Engineer: A methionine, ringed by charged side chains, marks this site on the DUF465 domain-containing protein from Roseovarius. The design is a 93-residue minibinder.

The target sequence is MSQLPKEFYDEFPDHADQIKKLEAENPDFRAKALRYHELQRAAHRAEMDEEPQSQEADVEMMKERDTMRDELMRHIMI

The starting binder, our first baseline, is GLESIRRDVLRLYDAMAEFVLKNLDPDEARKAIRRIDRYIILAEGAATIGRLVFNADELVRLFVARHGDKYPDAAREFQRLLREIVRKAERLQ

Computed backbone of the complex, before any changes:
């Protein structure tokens, strides 16, 4: 059983109750939230990167992150 | 609406890029420019004001975290420019 990390709740302050409801009731929401968290970690690694990686791959990862955030916001901001 | 905010965000990013090229050591400038270029690409493709503002806030926070202690005047100026963009965006929404 997986819970969303604290860092996810910290990005959406004042929405903890809605997020808990969505996590329990909507598997699609939970999957997207976990994917978004993975992408946020990847974006932080790209920022901290001491070795160059593909700029194109990092941009595409960040585009996916932004898309996931938009999808999540549509559910959270009801 | 959206194109006006995109233009303001891109101008902010250009100002940040100019600053880093003039003021940072070459290795740090290269890293900062690579980062700023990612955000420029995201801004050029952003479909909503929300994406533009969210990512602009993120880039400014990264600048402050990495360079704000050494360059507090620049950090304050970029934060000021971001606040003006946020205020404009709020008036449009």
């Amino acid at each position: 059983m997986s819970q969303l990390p604290k860092e996810f709740y910290d990005e959406f302050p004042d929405h903890a109750d809605q997020i808990k409801k969505l996590e329990a009731e909507n598997p699609d929401f939970r999957a997207k939230a976990l994917r978004y968290h993975e992408l946020q970690r990847a974006a932080h690694r790209a920022e901290m990167d001491e070795e160059p990686q593909s700029q194109e791959a990092d941009v595409e990862m960040m585009k996916e992150r932004d898309t996931m955030r938009d999808e999540l916001m549509r559910h959270i901001m009801i | 609406g959206l194109e006006s905010i995109r233009r303001d965000v891109l101008r902010l990013y250009d100002a940040m890029a100019e600053f880093v090229l003039k003021n940072l050591d070459p290795d740090e400038a290269r890293k900062a420019i690579r980062r700023i270029d990612r955000y420029i690409i995201l801004a050029e493709g952003a479909a909503t004001i929300g994406r533009l503002v969210f990512n602009a806030d993120e880039l400014v926070r990264l600048f402050v975290a990495r360079h704000g202690d050494k360059y507090p005047d620049a950090a304050r100026e970029f934060q000021r420019l971001l606040r003006e963009i946020v205020r404009k965006a709020e008036r449009l929404q």

Analyst: That methionine is target M62, and the binder approaches it with helices 2 and 3. All structures and binding effects here are computed estimates awaiting experimental confirmation.

Engineer: What consequence do K31P and R38Y, both in helix 2, have for binding?

Analyst: Predicted binding becomes much weaker. R38 hydrogen-bonds to target Q55 and lies against V59. Tyrosine reaches more widely but hydrogen-bonds to target D58 instead, while binder R34 loses its backbone bond to Q55. P31 meets target M48, yet may strain the helix. Either mutation could be responsible.

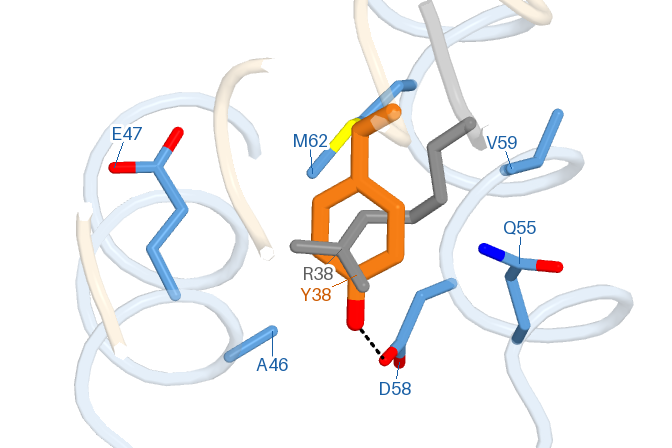
R38Y near target Q55, D58, V59 and M62, with the old side chain gray, the new one orange and target residues blue. In every panel, a dashed line is a polar contact in that particular model; only those that persist from model to model count as bonds in the text.

Engineer: Rate L42D in helix 2 with R66E in helix 3 for affinity.

Analyst: Strongly negative, by prediction, with no reliable placement of the binder. In the baseline, L42 rests on target M62 and K63, and R66 forms a salt bridge with target E47. Burying a charge against methionine and pointing one acid at another are both plausible costs.

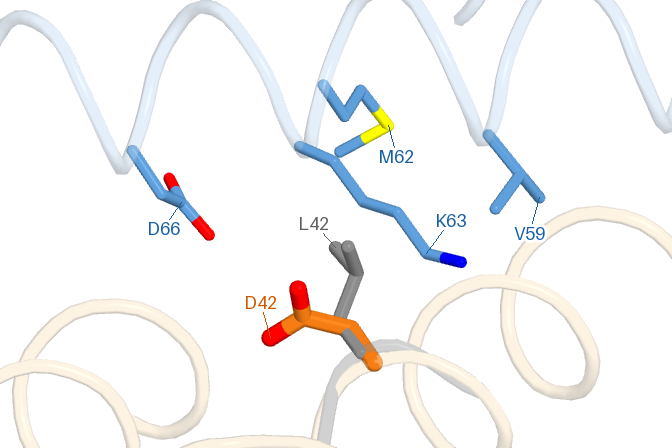
L42D, laid onto the baseline's pose, near target V59, M62, K63 and D66.

Engineer: Is Y39L with L62K harmful or helpful to the complex?

Analyst: Very harmful, according to the prediction. Binder K62, in helix 3, keeps leucine's contact with target E47 and adds a salt bridge. In helix 2, however, L39 only grazes target M62, which tyrosine covers. The new charge pair may not repay the lost packing.

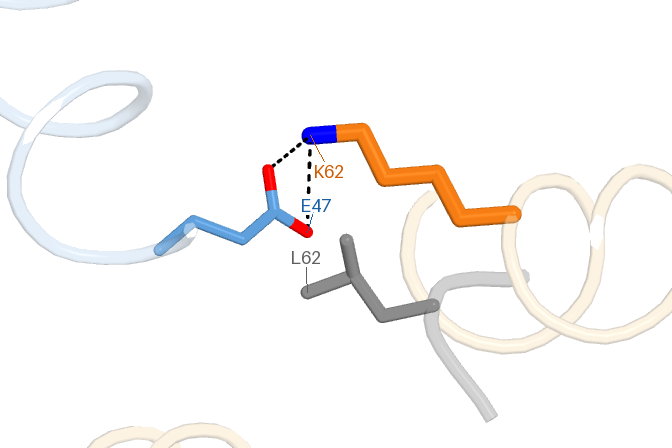
L62K beside target E47.

Engineer: Is R38P alone predicted to strengthen or weaken binding?

Analyst: To weaken it greatly. Proline touches target M62 but gives up arginine's contacts with Q55 and V59, and binder R34 loosens its hold on Q55. Lacking a backbone NH, proline probably disturbs helix 2 as well.

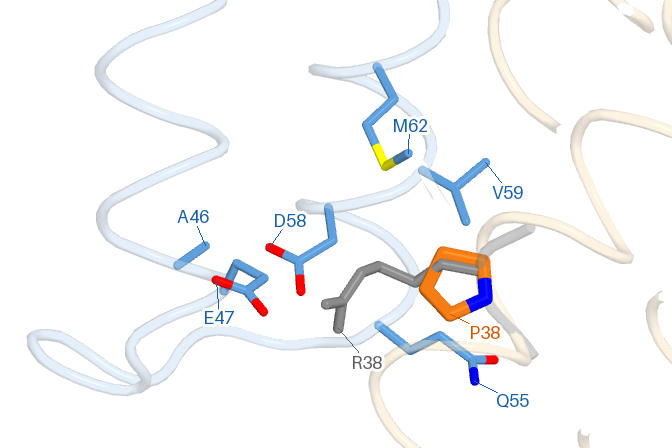
R38P near target Q55, V59 and M62.

Engineer: What happens to binding with L42I?

Analyst: It is predicted to go down. Isoleucine still meets target M62 and K63, though binder R51 stops lying against target D70. Branching close to the backbone may fit less well here, but the contacts explain little.

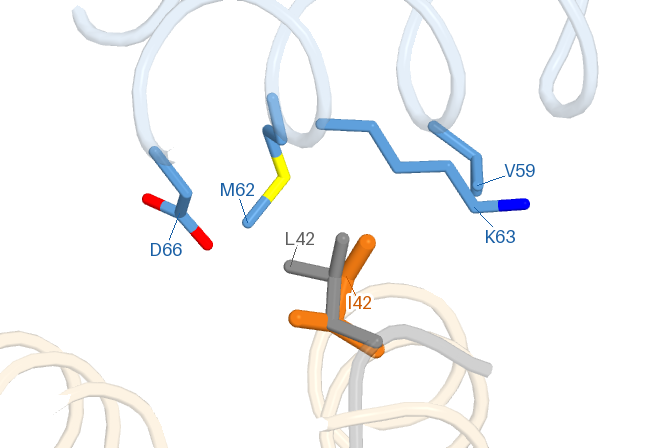
L42I near target V59, M62, K63 and D66.

Engineer: Rate F54Y, in helix 3, as a modification.

Analyst: Neutral for predicted binding, so the baseline stays. The ring remains against target R69, and the hydroxyl adds hydrogen bonds to target E11 and Q40. These may merely replace bonds to water.

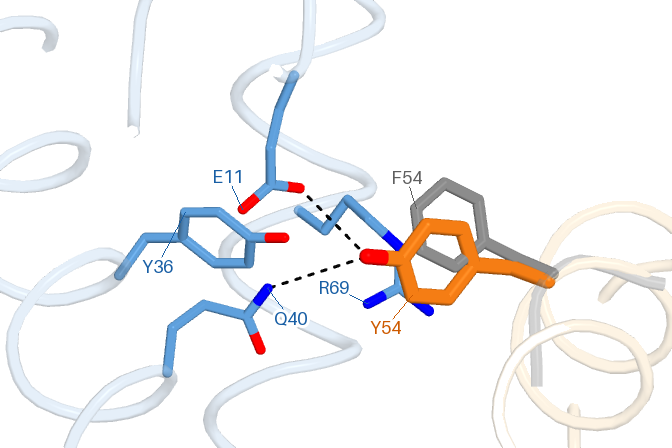
F54Y among target E11, Y36, Q40 and R69.

Engineer: What do R34N and Y39L together do to binding?

Analyst: It becomes far weaker in the prediction, and the binder's position is uncertain. Baseline R34, in helix 2, hydrogen-bonds to the backbone of target Q53 and also engages Q55. Asparagine may be too short for that, and Y39L again removes the ring beside target M62.

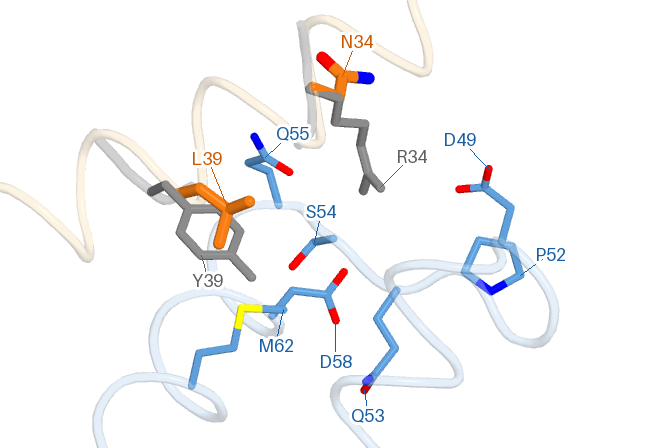
R34N and Y39L near target Q53, Q55, D58 and M62.

Engineer: Rate D37E in helix 2 with E58L in helix 3 for affinity.

Analyst: Heavily negative, as modelled. Either acid at binder position 37 just brushes target Q55. Leucine gives up the salt bridge from E58 to target R65, while binder Y39 leaves target M62 and R51 loses some contact. This step cannot separate the mutations.

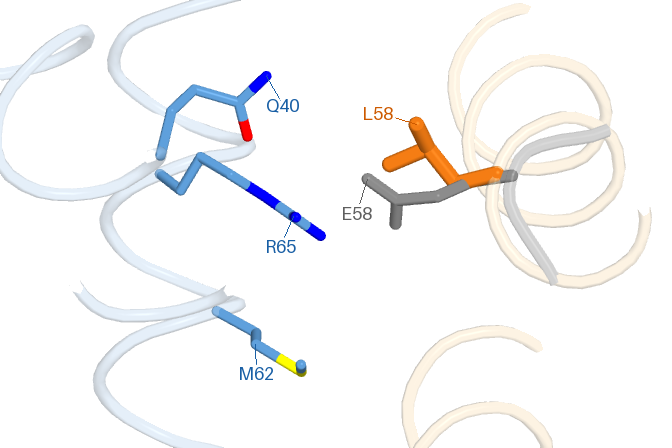
E58L near target Q40, M62 and R65.

Engineer: Is E58F on its own harmful or helpful?

Analyst: It is predicted to be very harmful. Phenylalanine trades the bridge to target R65 for contact with E47. Binder Y39 again leaves target M62, although R35 gains a bridge to target D49. A bulky, greasy side chain seems ill suited to this polar patch.

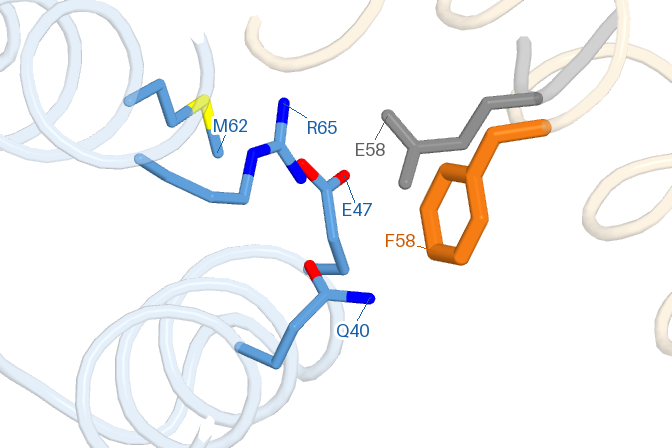
E58F near target Q40, E47, M62 and R65.

Engineer: Is R38V with L42M predicted to strengthen or weaken binding?

Analyst: To weaken it. M42 keeps target M62 and K63 and adds V59. Valine touches target D58 and V59 but cannot make arginine's hydrogen bond to Q55, and binder R34 turns from Q55 to D58. As with the other replacements of R38, a weakened hold on Q55 may contribute.

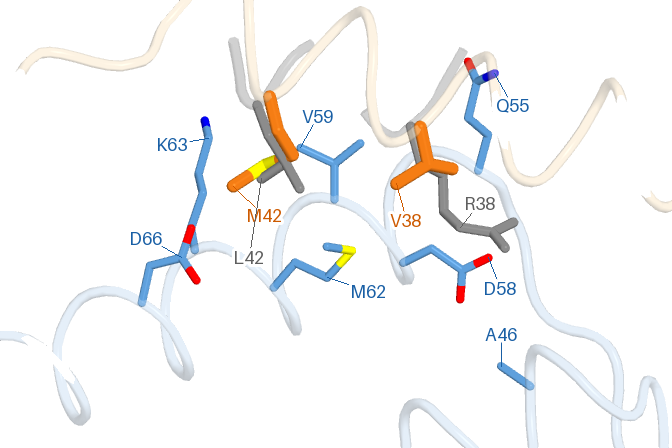
R38V and L42M near target Q55, D58, V59, M62 and K63.

Engineer: What happens to binding with R34D and L62F?

Analyst: It likely drops sharply, and the modelled pose shifts. D34 keeps only the backbone bond to target Q55. Binder F62 loses leucine's contact with target E47 and scarcely reaches H44. Both a short acid near an acidic surface and a larger ring could be at fault.

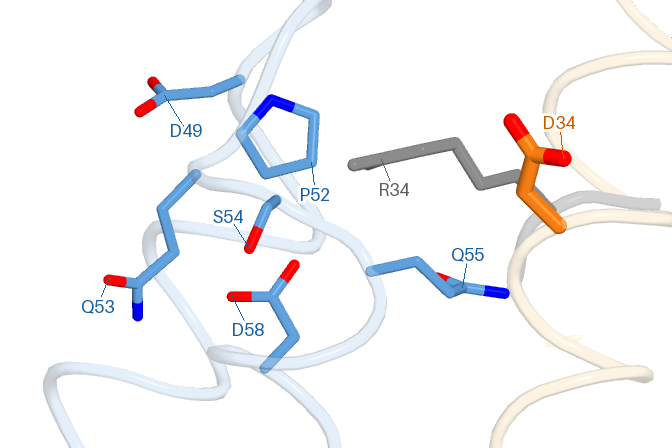
R34D near target D49, Q53, Q55 and D58.

Engineer: Rate D27K, in helix 2, as a modification.

Analyst: Neutral, by prediction, and it is not kept. Neither side chain makes lasting contact with the target, which probably explains why reversing the charge matters so little.

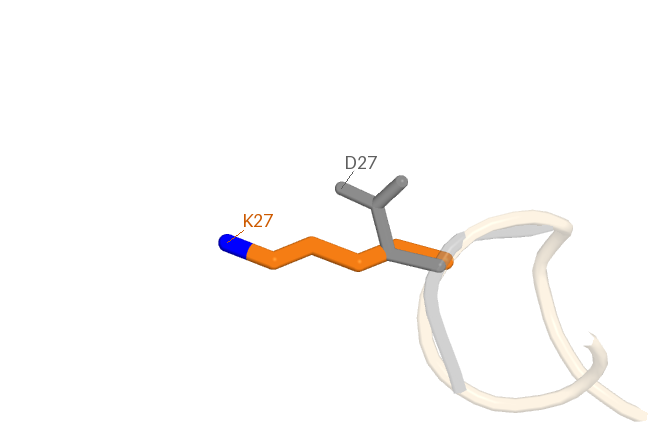
D27K, with no target residue close enough to draw.

Engineer: What consequence does R51T, in helix 3, have?

Analyst: Predicted binding becomes stronger, and this is the new baseline. Arginine forms a salt bridge with target D70 and a hydrogen bond to T67. Threonine gives those up but stays against target D66 and hydrogen-bonds to D70. Binder T48, in the preceding loop, now bonds to D70 too, so the smaller side chain may let it approach.

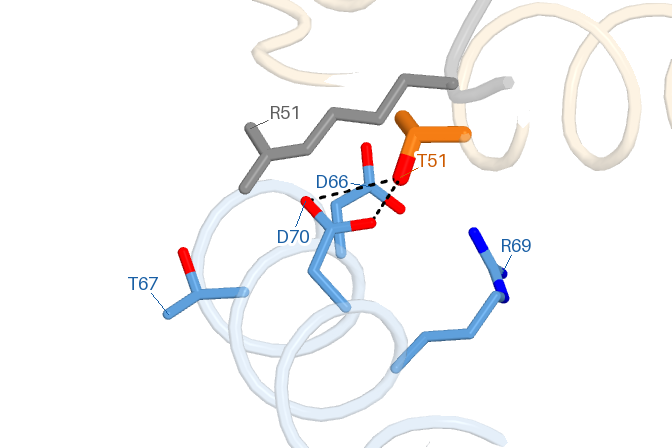
R51T near target D66, T67, R69 and D70.

Engineer: On that baseline, rate E58P for affinity.

Analyst: Null, as predicted, so E58 stays. Proline loses the bridge to target R65 and makes no steady contact. Binder Y39 moves from target M62 to hydrogen-bond with E47, which binder L62 leaves. That may compensate. It also suggests that bulk, more than the missing bridge, troubles leucine and phenylalanine here, though their baseline differs.

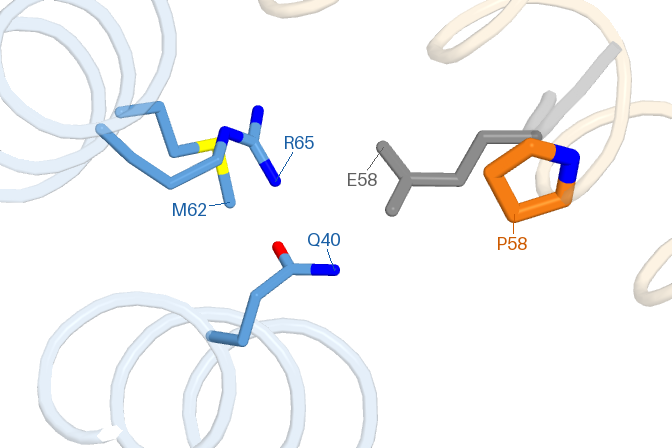
E58P near target Q40, M62 and R65.

Engineer: Is L42Y with L62M harmful or helpful?

Analyst: Severely harmful in the prediction, which finds no dependable binding arrangement. Tyrosine may be too large for leucine's place against target M62 and K63. The other mutation alters the binder's contact with target E47, and its share is unknown.

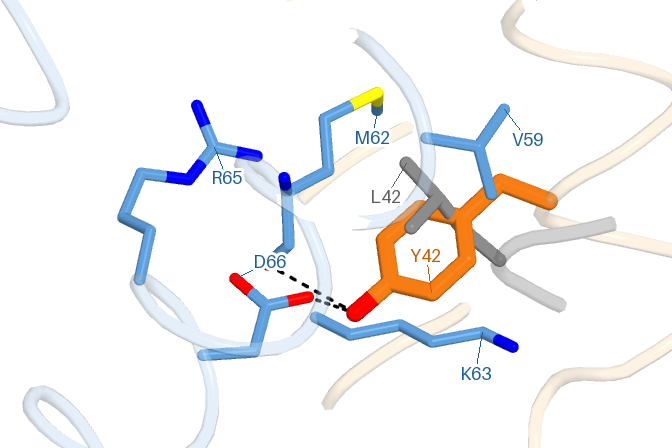
L42Y near target V59, M62, K63, R65 and D66.

Engineer: Is G50D with F54H, both in helix 3, predicted to strengthen or weaken binding?

Analyst: To strengthen it, and both are kept. Glycine makes no steady contact, whereas D50 forms a salt bridge with target R69. H54 stays against R69, as phenylalanine does, and adds a hydrogen bond to target E11. Tyrosine also bonds to E11 without a predicted gain, so the aspartate may matter more, but neither mutation is tried alone.

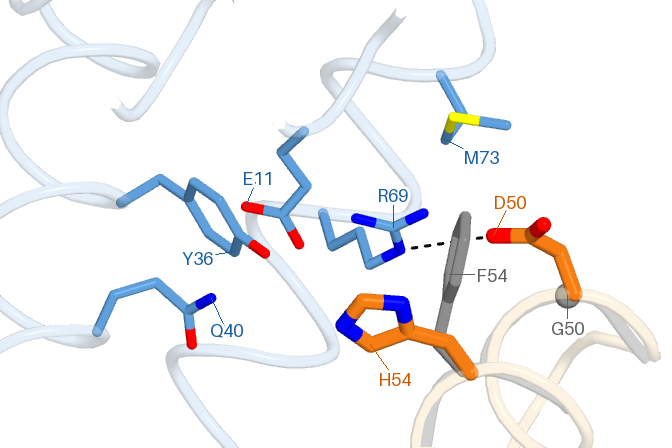
F54H and G50D near target E11, Y36, Q40, R69 and M73.

Engineer: Which design comes out best?

Analyst: The one carrying G50D, R51T and F54H. It has a confidently modelled interface and is predicted to bind better than the start.

Its sequence is GLESIRRDVLRLYDAMAEFVLKNLDPDEARKAIRRIDRYIILAEGAATIDTLVHNADELVRLFVARHGDKYPDAAREFQRLLREIVRKAERLQ

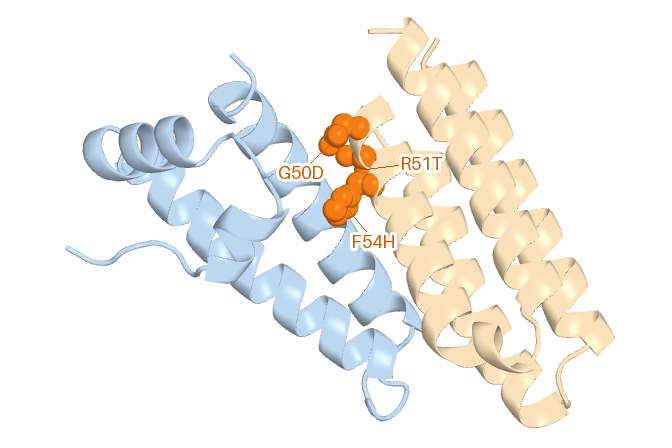
The whole final complex, with the target pale blue, the binder pale orange and side chains that differ from the start as orange spheres.

Engineer: So what does this target want from a binder?

Analyst: On binder helix 2, the predictions favor arginines at 34 and 38 reaching target Q55, with I41, L42 and Y39 covering target V59 and M62. The fit of leucine looks particular, since even isoleucine fares worse. On helix 3, they favor threonine at 51 for target D70, and aspartate at 50 together with histidine at 54 around target R69. Binder N55 bonds to target R65 and D66, while L62 and R66 meet target E47.

They disfavor proline at binder position 38 and bulky hydrophobic residues at 58. Short side chains at 34, a charge or ring at 42, and changes at 39, 62 or 66 also look risky, though that evidence comes only from paired mutations. Extra contacts alone do not ensure better predicted binding.